# Minibinder variants against a protein-serine/threonine phosphatase

The target is a protein-serine/threonine phosphatase from Pteriomorphia: MNLEMFNQIASITDHLYLSSAAAVKPDRIRTVGITHIINCTLEIPNLNLPTIESIQIHVEDAPHARLCVYFDRCADKIHQVHKRGGRTLVHCVAGVSRSASLCIAYLMKYHRLNLSEAYYHVKKRRPVIRPNAGFWKQLVDFEQKLFGRNSVKMIQSGIGLIPDVYKDETRNMVWFPSSHSHSRRPRYTY

The starting minibinder is: SYEDIVVFAFLEGAKDMLSMPAEDEKKYLLALPEEEFERAIKKFEEEFDEMMEEQKEYFRKEGLEKAYEKIKREFKEEMKQLRKDHKKVHQ

Co-folded model of the target and the binder:
Amino acid sequence: MNLEMFNQIASITDHLYLSSAAAVKPDRIRTVGITHIINCTLEIPNLNLPTIESIQIHVEDAPHARLCVYFDRCADKIHQVHKRGGRTLVHCVAGVSRSASLCIAYLMKYHRLNLSEAYYHVKKRRPVIRPNAGFWKQLVDFEQKLFGRNSVKMIQSGIGLIPDVYKDETRNMVWFPSSHSHSRRPRYTY
Amino acid sequence: SYEDIVVFAFLEGAKDMLSMPAEDEKKYLLALPEEEFERAIKKFEEEFDEMMEEQKEYFRKEGLEKAYEKIKREFKEEMKQLRKDHKKVHQ
Repeated sequence: MNLEMFNQIASITDHLYLSSAAAVKPDRIRTVGITHIINCTLEIPNLNLPTIESIQIHVEDAPHARLCVYFDRCADKIHQVHKRGGRTLVHCVAGVSRSASLCIAYLMKYHRLNLSEAYYHVKKRRPVIRPNAGFWKQLVDFEQKLFGRNSVKMIQSGIGLIPDVYKDETRNMVWFPSSHSHSRRPRYTY
Repeated sequence: SYEDIVVFAFLEGAKDMLSMPAEDEKKYLLALPEEEFERAIKKFEEEFDEMMEEQKEYFRKEGLEKAYEKIKREFKEEMKQLRKDHKKVHQ
């Protein structure tokens, strides 16, 4: 992992940005022109700057946490900020799961990307994202609500339910149970 | 503090980049036979050490040397805790 990439403020669109909490510094926020911050943590206080509107979403990075109750609210807020010429930063602690999931939900709702397309759009711009499996189930349900069909499905694996887009990633895990049915060696491709 | 935020954020991101189990996946790692478990832990440690060496200069330039050392200590303690938990599951 590259610290420079980890601490990036990733441009998801010309008006939507994604980062870890470590990147949320006044000088960087001003340089990027951020006007609104969605803080997806319980752990990190809001940045207190007079030119920045901040909201805090109290949600754990855990599969049981109900991030989905914020999908519409956050997506609508990002859209409204954009319509007024503003720029939104969405962050959590690591910028990997909670905030990434909210960015994906926004892209589905307002850019009309299916879930797979939205995930890969964000993943390309911030390669470190990896929403937890519970958030994936919630995103799958949100896609069904928006489009009446799904581009990603939850599948069984040796590590429980995962989204099918993780299928190639799990083959790279050294701790994935070895068995003769897994004689294919995807993890060795690194 | 800012250093604490950096430590927390970097460790969370690093564990994901190393494909370490999320909290709900940890039980699958702990269920592995000892040989497979130890092979997994050693790979995590090797990849983490390589990552930390690559990042050493960036942490130094940013004045985050204390955070760098704390990240290394906390990762090591997490590996120790996983080994303890594995022994408990298999006794």

All structures and binding effects here are computed rather than measured, and may be mistaken.

1. Does the Ala9Ile+Leu29Phe variant show enhanced predicted affinity over its parent, the starting design? No, diminished. Binder Ala9, in helix 1, rests against target Val93, and binder Leu29, in helix 2, against target Trp175. The variant cannot be placed reliably on the target, so its contacts are unknown. Branched isoleucine may crowd a site suited to alanine, but the replacements are not tested separately.

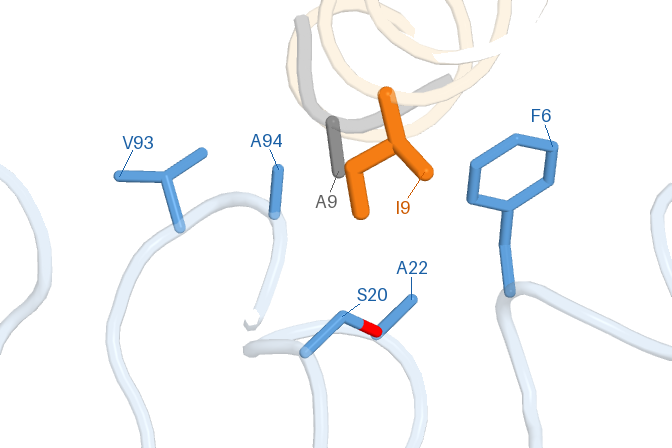
Ala9Ile near target Phe6, Val93 and Ala94, with the old side chain gray, the new one orange and target residues blue. Throughout, dashed lines are the polar contacts of just the one model drawn; the text follows the consensus of the predictions, so the two can differ.

2. Does Ala9Glu leave predicted binding unchanged? No, it goes down. No dependable bound arrangement emerges, but this single replacement shows that position 9 is sensitive. Alanine offers target Val93 a small methyl group, whereas glutamate probably brings too much bulk, and a charge, to that nonpolar contact.

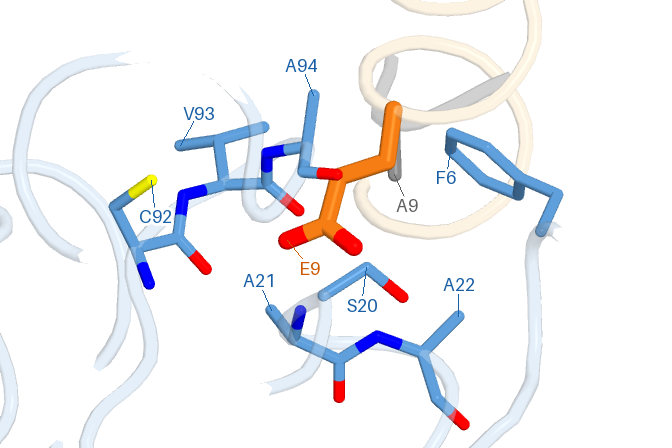
Ala9Glu laid onto the parent's pose, near target Phe6, Ser20, Val93 and Ala94.

3. Is modelled binding increased, decreased or unchanged by Tyr2Met+Met51Val? Decreased. In helix 1, binder Tyr2 lies against target Ala22 and Lys25 and hydrogen-bonds to the Ala22 backbone. In helix 3, binder Met51 touches target Met1. Methionine lacks tyrosine's ring and hydroxyl, and valine has a shorter reach than methionine. Either could matter, though the variant's position on the target is uncertain.

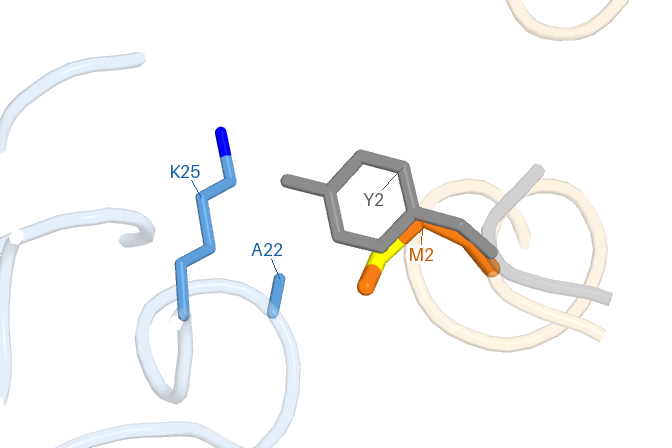
Tyr2Met beside target Ala22 and Lys25.

4. Is the Phe10Trp+Gln55Glu variant expected to gain or lose affinity? Neither; it stays about the same, and the parent is kept. Binder Phe10, in helix 1, meets target Met1, Leu3 and Phe6, while tryptophan retains only Phe6. At binder position 55 in helix 3, glutamate still touches target Asn2 and hydrogen-bonds to the Leu3 backbone, but gives up glutamine's bond to Met1 and its packing against Leu3. Some contacts with the target's N-terminus therefore seem dispensable.

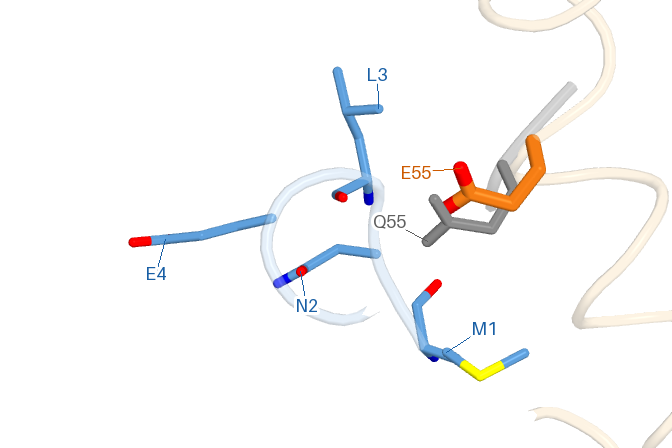
Gln55Glu beside target Met1, Asn2, Leu3 and Glu4.

5. Would you expect Ile5Gln+Leu32Phe to push affinity up or down? Down, by prediction. Binder Ile5, in helix 1, nestles against target Ala21 and Ile44, and binder Leu32, in a loop, against target Trp175. Polar glutamine plausibly suits the first hydrophobic patch poorly. Without a trustworthy model of the complex, however, the larger ring at position 32 remains a suspect too.

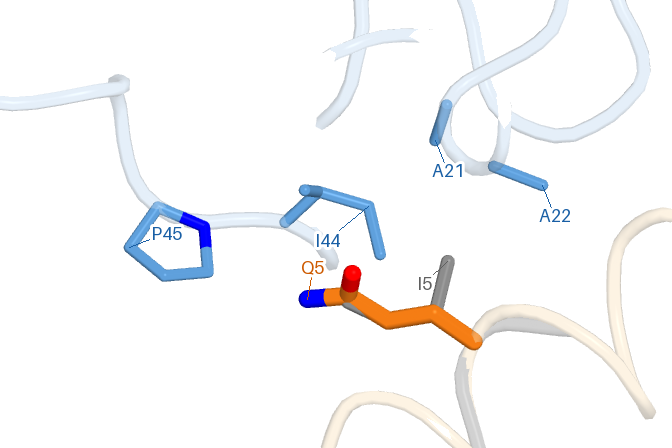
Ile5Gln laid onto the parent's pose, near target Ala21, Ala22 and Ile44.

6. Does Ala9Ile+Glu36Ser enhance computed affinity over the parent? No, it diminishes it. In the parent, binder Ala9 touches target Val93, and binder Glu36, in helix 3, hydrogen-bonds to target Ser178. The variant has no well-defined placement. Serine may be too short for that bond, but the setbacks with both isoleucine and glutamate at position 9 suggest limited room there.

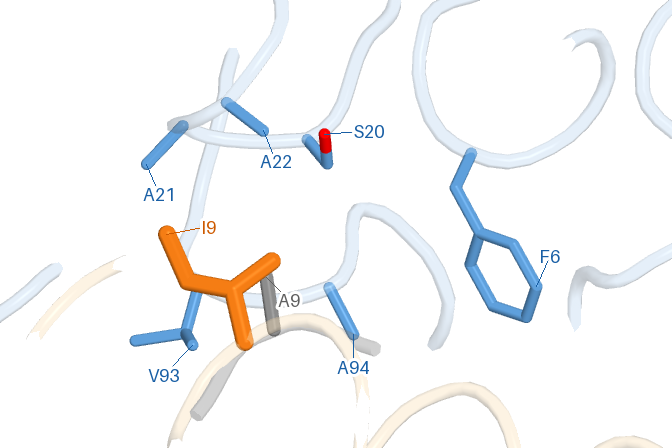
Ala9Ile among target Phe6, Ala21, Val93 and Ala94.

7. Does Phe10Val+Tyr28Gln leave modelled binding unchanged? Yes, essentially, so the parent stays. Binder Val10 keeps target Phe6 but loses Met1 and Leu3. In helix 2, binder Gln28 keeps target Ile159 and Trp175 but loses tyrosine's contacts with Gly158 and Gly160. Elsewhere, binder Glu12 reaches target Val93, and binder Asp16 approaches the similarly charged target Asp61. Neither aromatic ring appears essential, although opposing effects could cancel.

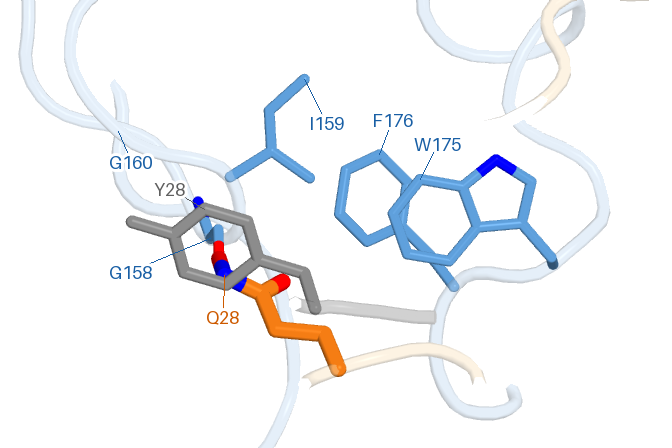
Tyr28Gln near target Gly158, Ile159, Gly160 and Trp175.

8. How would you classify predicted binding after Tyr2Leu+Met51Arg: increased, decreased or unchanged? Decreased. Leucine cannot make binder Tyr2's hydrogen bond to target Ala22, and arginine puts a charge where binder Met51 meets the nonpolar target Met1. The new complex is too uncertain to confirm either explanation. As in trial 3, both positions change together, so neither can be singled out.

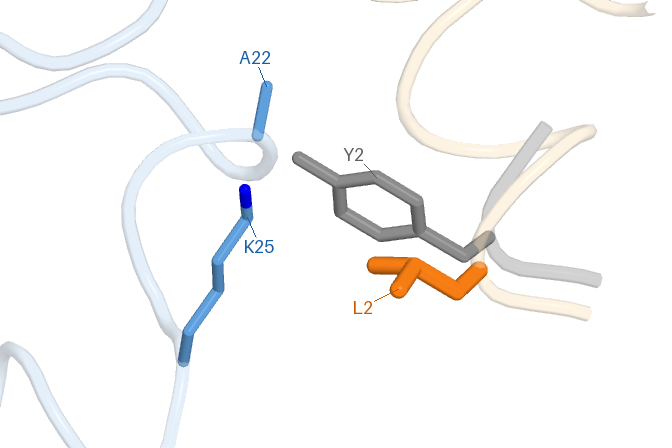
Tyr2Leu beside target Ala22 and Lys25.

9. Does the Asp24Glu+Gln55Val variant gain or lose predicted affinity? It gains a great deal and becomes the parent. In helix 2, binder Glu24 touches target Pro63 as aspartate does, with the same charge and a longer reach. Binder Val55 still rests on target Leu3, but drops glutamine's backbone hydrogen bonds and its Asn2 contact. Binder Glu12 and Tyr58 pick up target Val93 and Asn7, respectively, while binder Phe10 and Phe59 lose target Leu3. A compact nonpolar neighbor may suit that leucine, but the contacts explain neither the size of the gain nor which replacement supplies it.

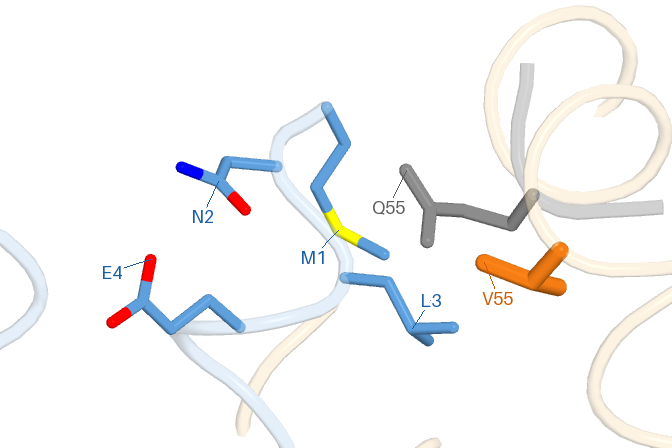
Gln55Val beside target Met1, Asn2, Leu3 and Glu4.

10. Which way do you think Ile5Leu+Leu29Phe pushes computed affinity? Down. Binder Leu5 still meets target Ala21 and Ile44, and binder Phe29 still meets target Trp175. Binder Tyr2 loses its packing against target Ala22, while binder Glu12 no longer sits close to target Asp61. Leucine's different branching may shift the start of helix 1, though the contacts give no clear cause.

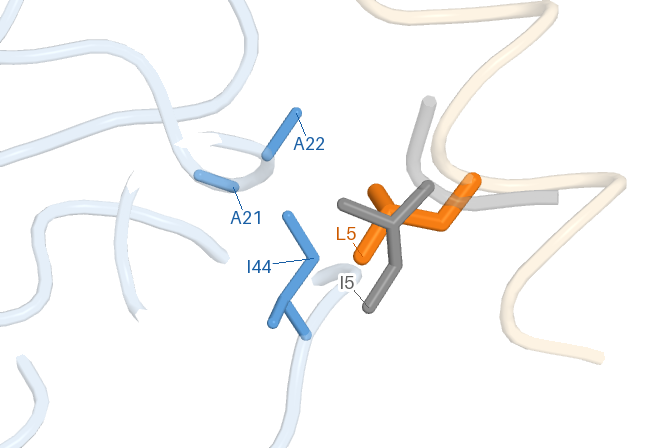
Ile5Leu near target Ala21, Ala22 and Ile44.

11. Does the Leu29Tyr+Glu36Leu variant show enhanced modelled affinity over the parent? No, diminished. Binder Tyr29 keeps contact with target Trp175, and position 36 has no consistent partner in either this parent or the variant. Binder Pro21 loses target Trp175 and binder Tyr58 loses target Asn7, although binder Tyr2 gains a hydrogen bond to target Lys25. The new tyrosine may disturb packing around the tryptophan, or leucine may be poorly suited to position 36.

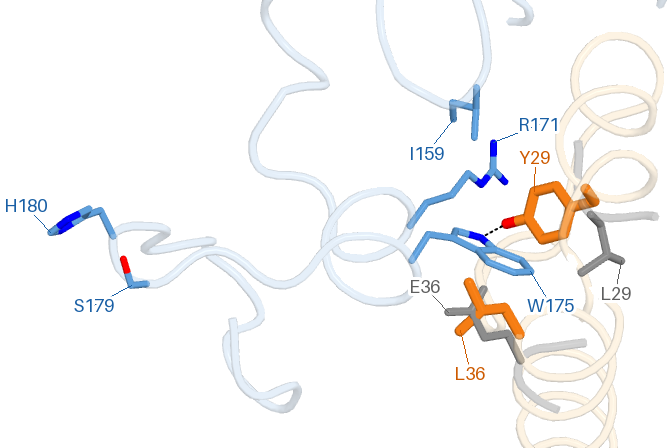
Leu29Tyr+Glu36Leu with target Ile159, Arg171, Trp175 and Ser179.

12. Does Glu12Ile+Ser19Gly leave predicted binding unchanged? Yes, roughly, and neither replacement is kept. In helix 1, binder Ile12 retains target Val93, adds Ala94 and removes a negative charge near Asp61. Binder Gly19, in a loop, preserves the hydrogen bond to target Trp175, which uses the binder's backbone. Binder Tyr28 loses target Gly158. Any relief from charge repulsion seems small, or is offset, perhaps by glycine's flexibility.

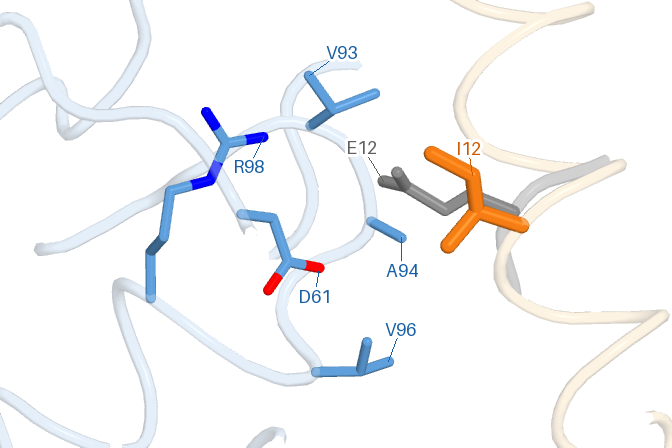
Glu12Ile near target Asp61, Val93 and Ala94.

13. Is expected binding increased, decreased or unchanged by Gly13Ile? Increased, and this variant becomes the parent. Binder Gly13, in helix 1, only grazes target Ala94, whereas isoleucine packs against Met5, Phe6 and Ala94. Nearby contacts rearrange: binder Met17 and Met51 reach target Asn2, while binder Phe10 and Met51 leave target Met1. This lone replacement earns the credit, probably by filling a hydrophobic gap and perhaps by steadying the helix.

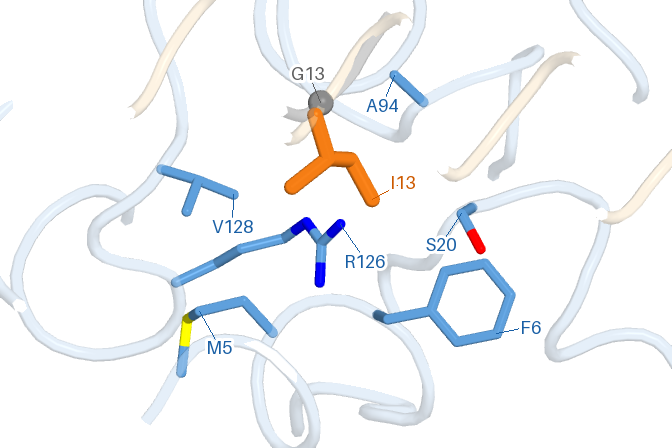
Gly13Ile among target Met5, Phe6, Ala94 and Val128.

14. Does Phe8Ala+Leu29Phe bring a gain or a loss in computed affinity? A gain, and both replacements are carried forward. Binder Phe8, in helix 1, lies against target Glu43 and Val93, while alanine merely brushes Val93. Binder Phe29 takes over leucine's contact with target Trp175. Binder Glu24 gains packing and a backbone hydrogen bond with target Ala133, and binder Leu32 loses target Pro177. Removing one ring may let the binder settle differently, while the added ring may suit tryptophan. Leu29Phe also appears in the setbacks of trials 1 and 10, so its own contribution is unresolved.

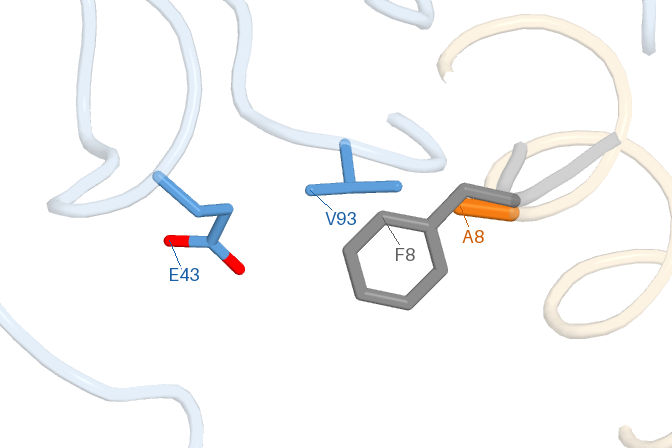
Phe8Ala beside target Glu43 and Val93.

15. In your opinion, does Tyr28Phe push predicted affinity up or down? Neither direction, it seems, so the parent stays. Both rings lie against target Ile159 and Gly160, suggesting that the hydroxyl adds little. This agrees with the tolerance at position 28 in trial 7.

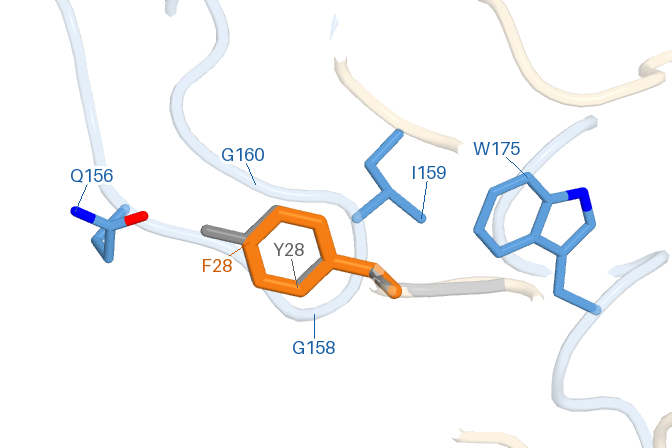
Tyr28Phe near target Ile159, Gly160 and Trp175.

The best design overall comes from trial 14 and carries Phe8Ala+Gly13Ile+Asp24Glu+Leu29Phe+Gln55Val. It has a confidently modelled interface and is predicted to bind far better than the start.

Its sequence is: SYEDIVVAAFLEIAKDMLSMPAEEEKKYFLALPEEEFERAIKKFEEEFDEMMEEVKEYFRKEGLEKAYEKIKREFKEEMKQLRKDHKKVHQ

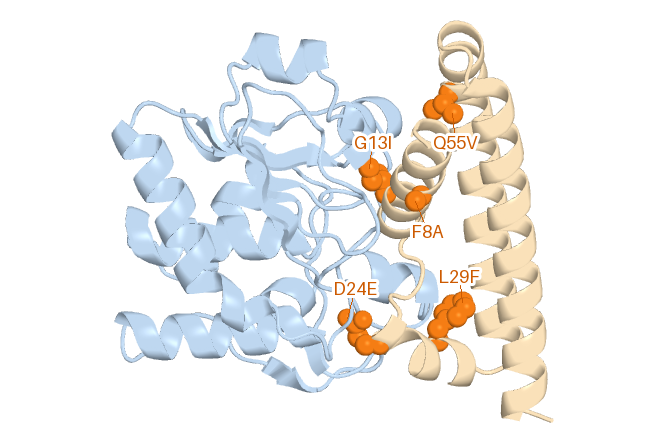
The final complex, with the target pale blue, the binder pale orange and side chains that differ from the start as orange spheres.

Against this target, the predictions favor a closely fitted nonpolar face on helix 1: binder Ile5 against target Ala21 and Ile44, small Ala9 against target Phe6 and Val93, and bulkier Ile13 against target Met5, Phe6 and Ala94. Ile13 is the only improvement tested alone. Glu24 with Val55, and Ala8 with Phe29, are favored as pairs. They place a long acidic side chain by target Pro63 and Ala133, a compact hydrophobic one on target Leu3, a small one near target Val93 and an aromatic one on target Trp175.

Polar contacts complete the modelled interface. Binder Tyr2 hydrogen-bonds to target Ala22, and the backbone of binder Ser19 and Met20 bonds to target Trp175 and Arg171. Acidic binder Asp16 and Glu25 pair with target Arg171, and Glu25 also with target Arg130. Binder positions 10, 12 and 28 appear more forgiving.

The predictions argue most directly against bulk or charge at binder position 9. On the weaker evidence of paired replacements, they also favor keeping Tyr2, Ile5 and Met51, and avoiding Leu29Tyr+Glu36Leu.